The target is a flavodoxin-like domain-containing protein from a Candidatus Bathyarchaeota archaeon: MKFLVVYYSRGGKTRRVAEVIAQQLGCEAVDISETPDVAGVDMLIVGTGVYPNFFWKKLRRFLNELPPVNKNKAAVFVTSGGPNPNTADFTGALEAKGYIIVSSFKCRGRFLFFNWDRPNEEDLENAKTFANDLKKISGA

The starting design is a 94-residue minibinder: NPEEEESAPLSDEEVKRIVRKARRYMQRRLERLIREKGGIDKLDDDEHDELIDIVIKGFGEQAKEAKLTPSQAEYIFFKYFDELIQEVNDDVLN

The site on the target combines basic residues (Arg10, Lys57, Lys58, Arg61) with a hydrophobic stretch from Tyr51 to Trp56 and a loop carrying Phe111, Leu112, Phe113 and Phe114. The binder meets it mainly through its second and third helices. All structures and effects here are computed by a model, and none is verified by measurement. Each variant is made from the best design so far, the reference, and compared with it.

The binder's Gly60, in helix 2, grazes the target's Leu112 and Phe113, while its Phe78, in helix 3, rests on the target's Tyr51 and Pro52. Would Gly60Ala/Phe78Tyr be worth keeping for binding purposes?

Prediction: No, modelled binding declines sharply, and no reliable pose emerges. Both replacements add bulk, but this pair cannot tell us which is responsible.

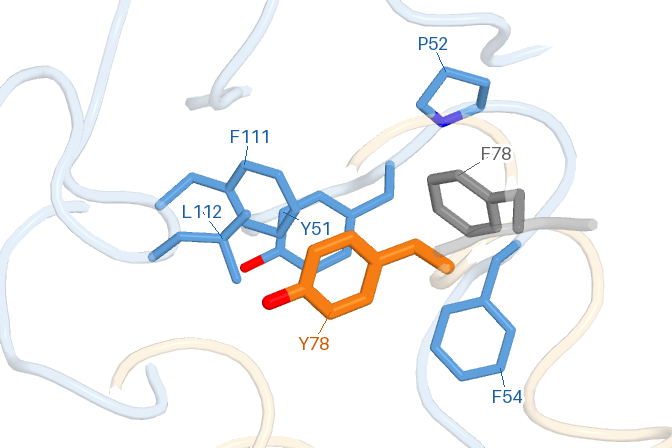
Phe78Tyr overlaid on the reference pose near Tyr51, Pro52 and Phe111, with the old side chain gray, the new one orange and target residues blue. Here and below, any dashes link polar atoms that lie close in one sampled model; the discussion ignores those that don't recur across predictions.

Now take Gly60Ala alone, beside that same target loop. Is this variant a weaker or stronger partner?

Prediction: Much weaker, it appears, again without a dependable pose. Even a methyl group may be too much so close to the loop. This replacement suffices to explain the previous loss, leaving the effect of Phe78Tyr unknown.

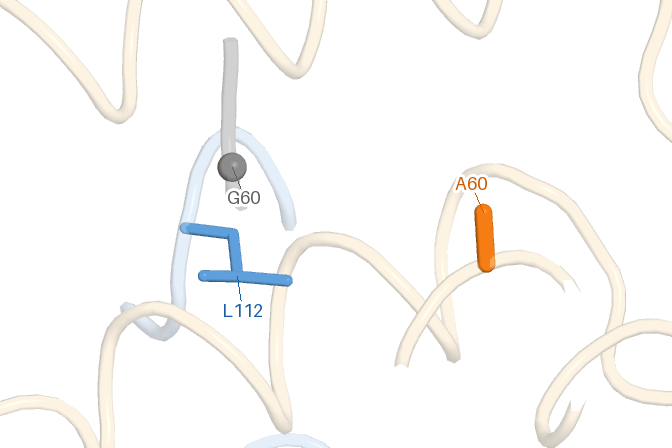
Gly60Ala overlaid on the reference pose beside the target's Leu112.

Asp49, in helix 2, hydrogen-bonds to the target's Tyr8 and the backbone of Lys57 and Lys58, and touches Trp56. The binder's loop residue Leu68 brushes the target's Phe114. Would Asp49Glu/Leu68Ile tighten or loosen the grip?

Prediction: Neither, likely. Glu49 keeps the Tyr8 bond and forms salt bridges with the target's Arg10 and Lys58, while Ile68 remains peripheral. The backbone bonds go, as does the bridge from the binder's Asp46 to Lys58, so gains and losses may cancel. The reference stays.

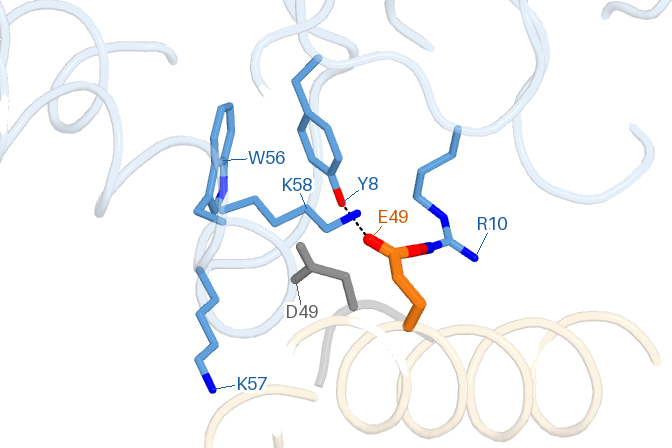
Asp49Glu among the target's Tyr8, Arg10, Trp56, Lys57 and Lys58.

Asp45, in helix 2, lies against the target's Lys57 and Lys58 and forms a salt bridge with Arg61. Is Asp45Gln/Leu68Ile, which also alters the light Phe114 contact, affinity-enhancing or affinity-reducing?

Prediction: Expected to be reducing, with no trustworthy pose. Removing an acid from this basic patch is the likelier cause, since Leu68Ile was also present in the neutral variant, though neither replacement is tested alone.

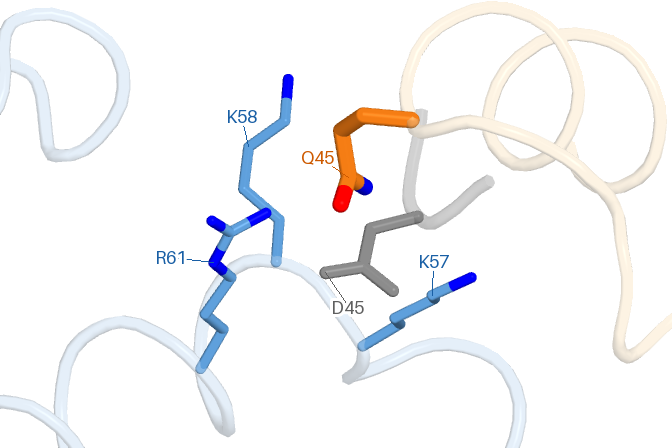
Asp45Gln near the target's Lys57, Lys58 and Arg61.

Ala73, in helix 3, sits against the target's Phe114. Would one anticipate Ala73Tyr to bind less well than the reference?

Prediction: Yes, far weaker binding is anticipated, and the model cannot place the binder with confidence. A space that suits a methyl group probably cannot hold a tyrosine ring.

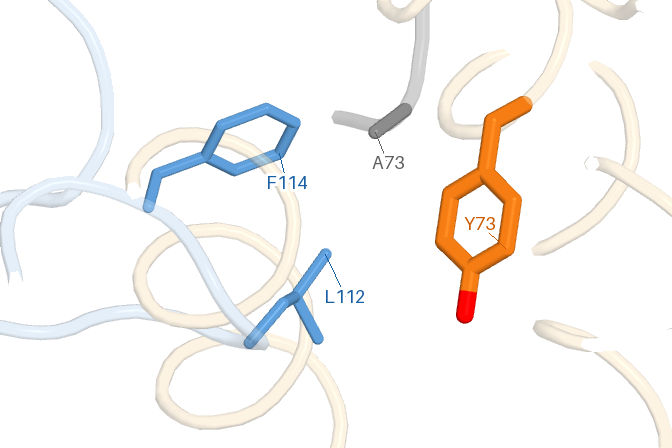
Ala73Tyr overlaid on the reference pose near the target's Leu112 and Phe114.

Ile56, in helix 2, nestles against the target's Tyr51, Trp56, Phe111 and Leu112. Is the design a worse binder after Ile56Glu?

Prediction: No, it binds better in the model. Glu56 forms a salt bridge with the target's Arg10 and lies against Phe55 and Leu112. The binder's Asp49 also pairs with Arg10, while its Asp46 loses Lys58. Although the old neighbors are hydrophobic, an acid probably suits a position within reach of arginine. This variant becomes the reference.

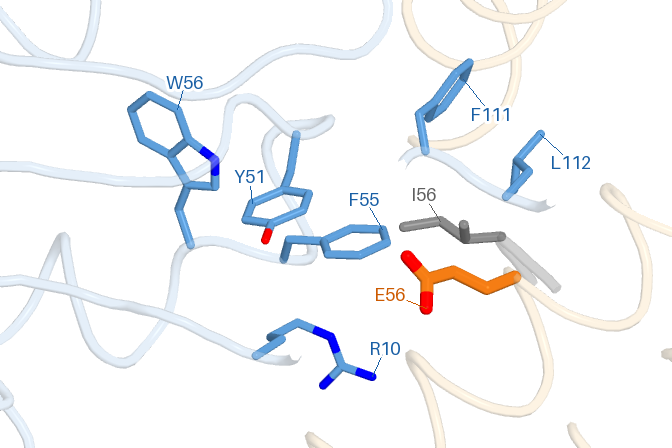
Ile56Glu with the target's Arg10, Tyr51, Phe55, Trp56, Phe111 and Leu112.

Phe81, in helix 3, makes only glancing contact with the target's Phe54. If Phe81Ile were adopted, would it be worth keeping?

Prediction: Yes, computed binding improves. Ile81 settles on the target's Pro52, and the binder's Ile40, His48 and Ile52 all gain contact with Phe54, although a few contacts elsewhere lapse. The smaller side chain may give that target ring room to seat itself. The reference now carries Ile56Glu/Phe81Ile.

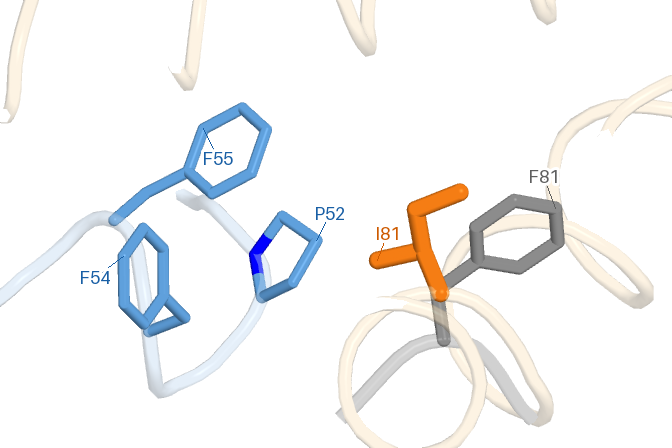
Phe81Ile beside the target's Pro52, Phe54 and Phe55.

Ile52, in helix 2, touches the target's Arg10, Phe54 and Phe55. Is the Ile52Leu variant a weaker or stronger partner?

Prediction: Apparently neither. Leucine touches the same residues, and although the binder's Asp49 loses its bridge to Arg10, the exact branching here seems to matter little. The reference keeps isoleucine.

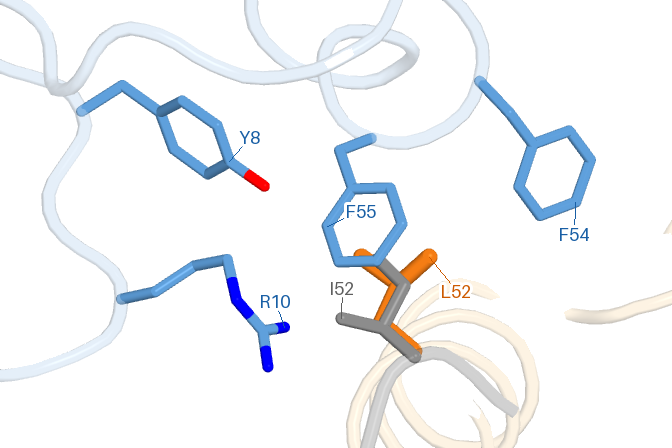
Ile52Leu with the target's Tyr8, Arg10, Phe54 and Phe55.

In this reference, the binder's Ala73 contacts both Phe111 and Phe114 of the target. Would Ala73Glu tighten or loosen the grip?

Prediction: Loosen it greatly, with no convincing pose. Glutamate brings charge as well as bulk to an aromatic surface. Taken with the tyrosine result, this suggests that the position needs to stay small.

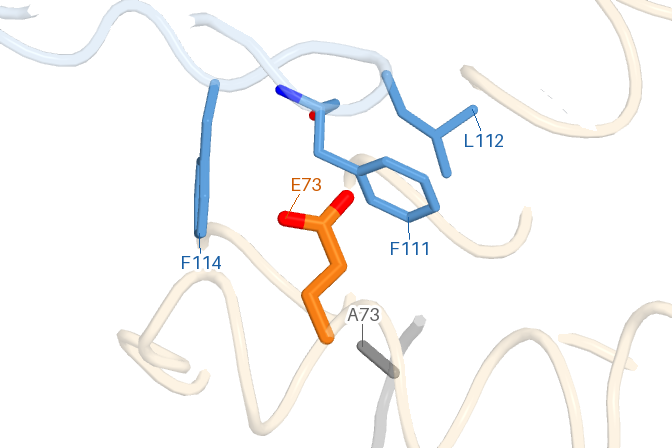
Ala73Glu near the target's Phe111, Leu112 and Phe114.

The binder's Glu56 pairs with the target's Arg10 and leans on Phe55. Is Glu56Ile, restoring the original residue, affinity-enhancing or affinity-reducing?

Prediction: Expected to be strongly reducing, and the pose becomes uncertain. This supports the value of the salt bridge. The starting design did hold a pose with Ile56, so the arrangement with Ile81 may depend more heavily on the acid.

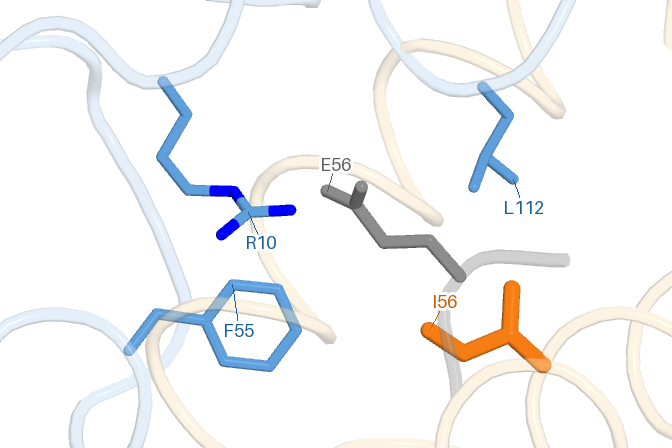
Glu56Ile overlaid on the reference pose near the target's Arg10, Phe55 and Leu112.

Glu4, in the binder's N-terminal loop, forms a salt bridge with the target's Arg108, and Gly60 still skims Leu112 and Phe113. Would one anticipate Glu4Ile/Gly60Val to bind less well than the reference?

Prediction: Yes, much weaker binding is anticipated, without a settled pose. Since alanine is already poorly tolerated at position 60, valine is the natural suspect, but the lost acid may contribute.

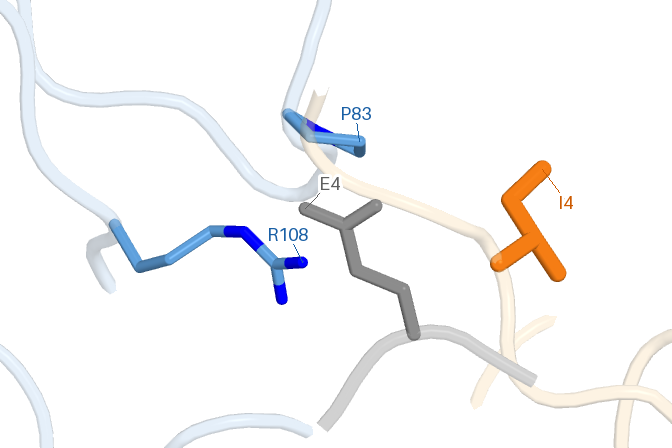
Glu4Ile overlaid on the reference pose near the target's Pro83 and Arg108.

Return to the binder's Ile52, against the target's Arg10, Phe54 and Phe55. Is the design a worse binder after Ile52Lys?

Prediction: Yes, it binds far worse in the model. Lys52 retains those neighbors and adds hydrogen bonds to the target's Tyr8 and Phe55 backbone, but it puts a positive charge close to Arg10. Repulsion plausibly outweighs the new bonds.

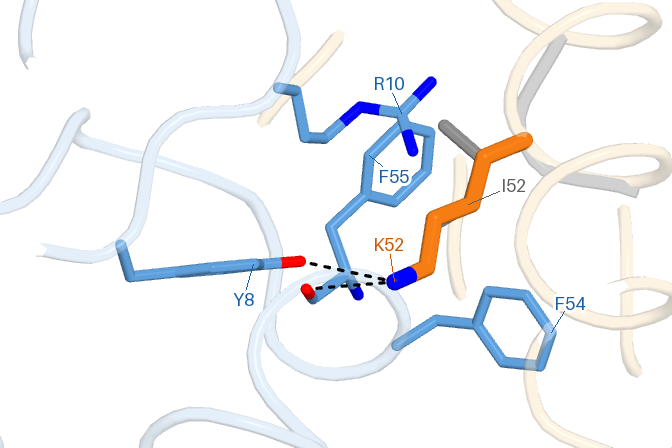
Ile52Lys with the target's Tyr8, Arg10, Phe54 and Phe55.

In helix 3, Ile81 rests on the target's Pro52, while Asp82 touches Pro52 and Asn53 and hydrogen-bonds to the backbone of Asn53 and Phe54. Would Ile81Thr/Asp82Ser be worth keeping?

Prediction: No, modelled binding declines. Thr81 still meets the target's Pro52 and also reaches Phe55, but Ser82 retains only the Phe54 bond. Poorer backbone anchoring or a more polar position 81 could each be the cause.

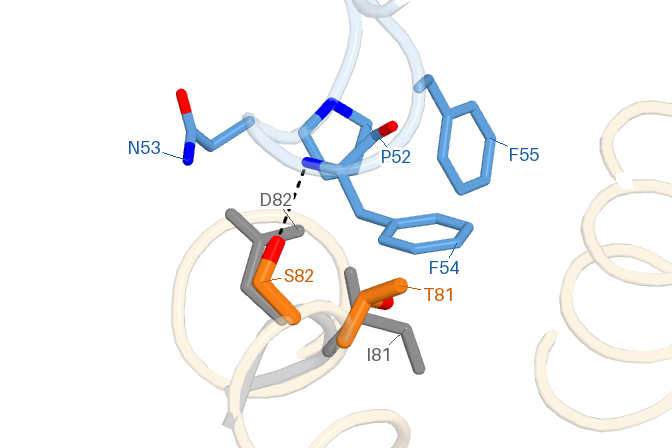
Ile81Thr/Asp82Ser beside the target's Pro52, Asn53, Phe54 and Phe55.

Glu3, in the binder's N-terminal loop, has no lasting contact with the target. Is the Glu3Gly variant a weaker or stronger partner?

Prediction: Apparently neither. Glycine makes no stable contact either, as one might expect of a mobile terminus. The reference is unchanged.

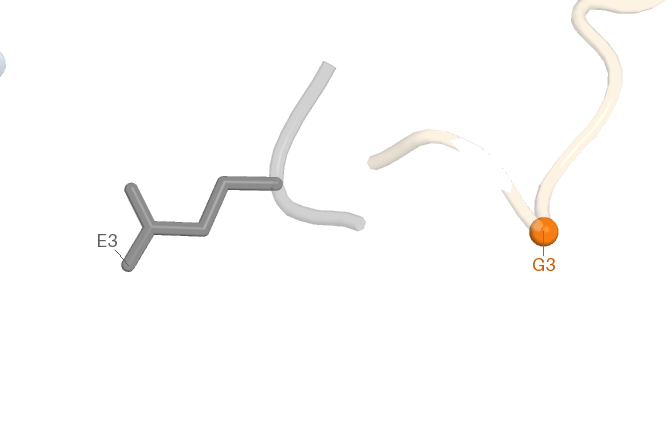
Glu3Gly, with the old binder overlaid on the new pose and no target residue near enough to draw.

Ile85, in helix 3, presses against the target's Phe54. Would Ile85Leu tighten or loosen the grip?

Prediction: Loosen it. Leu85 still touches that ring, but the binder's Ile52 no longer does. The altered branching may disturb the fit around Phe54, though the contacts offer only a partial explanation.

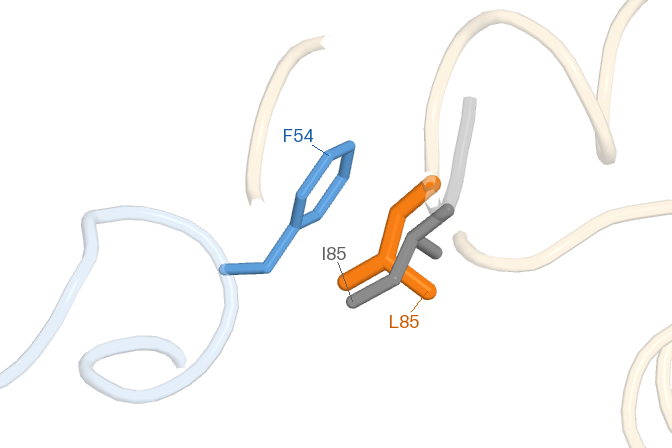
Ile85Leu against the target's Phe54.

The binder's Ile52 contacts the target's Arg10, Phe54 and Phe55, and its loop residue Thr69 just reaches the target's Phe114. Is Ile52Ala/Thr69Tyr affinity-enhancing or affinity-reducing?

Prediction: Expected to be enhancing, and this variant becomes the reference. Ala52 touches only Phe55, Tyr69 remains marginal to Phe114, and the binder's Asp49 loses its bridge to Arg10. The contacts do not explain the gain, and neither replacement can be credited alone.

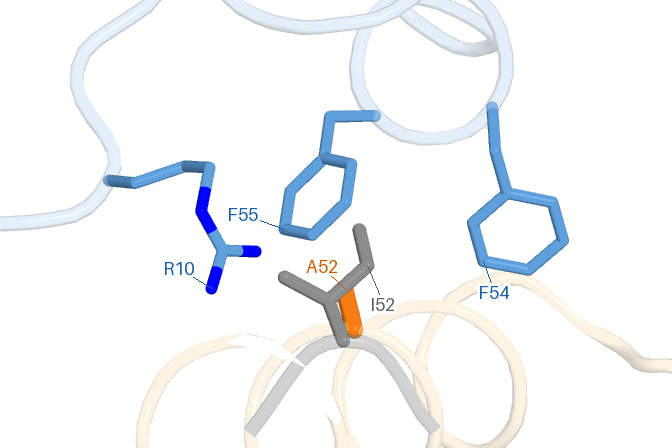
Ile52Ala near the target's Arg10, Phe54 and Phe55.

The best design overall carries Ile52Ala/Ile56Glu/Thr69Tyr/Phe81Ile. It has a confidently modelled interface and is predicted to bind far better than the start.

Its sequence is: NPEEEESAPLSDEEVKRIVRKARRYMQRRLERLIREKGGIDKLDDDEHDELADIVEKGFGEQAKEAKLYPSQAEYIFFKYIDELIQEVNDDVLN

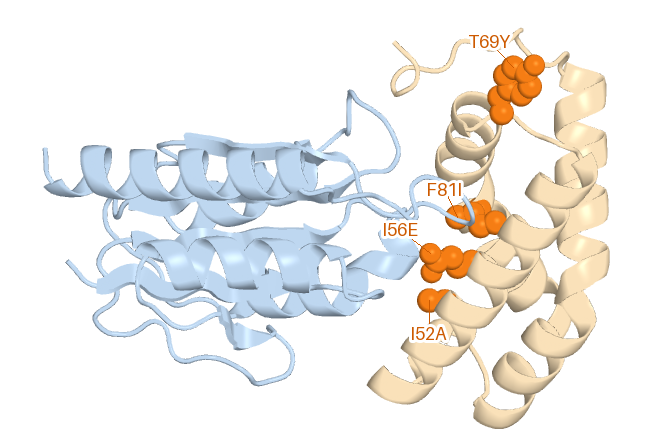
The final complex, with the target pale blue, the binder pale orange and side chains that differ from the start as orange spheres.

What does this target want from a binder? The predictions favor acids along helix 2 facing its basic residues: Glu56, the best supported, joins Asp53 at Arg10, while Asp45 meets Arg61 and Asp49 meets Lys58. On helix 3, they favor isoleucine at 81 and 85 against the target's Pro52 and Phe54, and probably Asp82 for bonding to the adjacent backbone. The binder's Phe77 and Phe78 supply further hydrophobic contact around Pro52, although their individual worth is untested.

Facing the target's loop from Phe111 to Phe114, the predictions favor keeping the binder's Gly60 and Ala73 small. Position 52 accepts uncharged aliphatic side chains, including alanine in the company of Tyr69. They argue against added bulk beside that loop, a positive charge next to the target's Arg10, and removing the acids at binder position 56 and, less certainly, 45.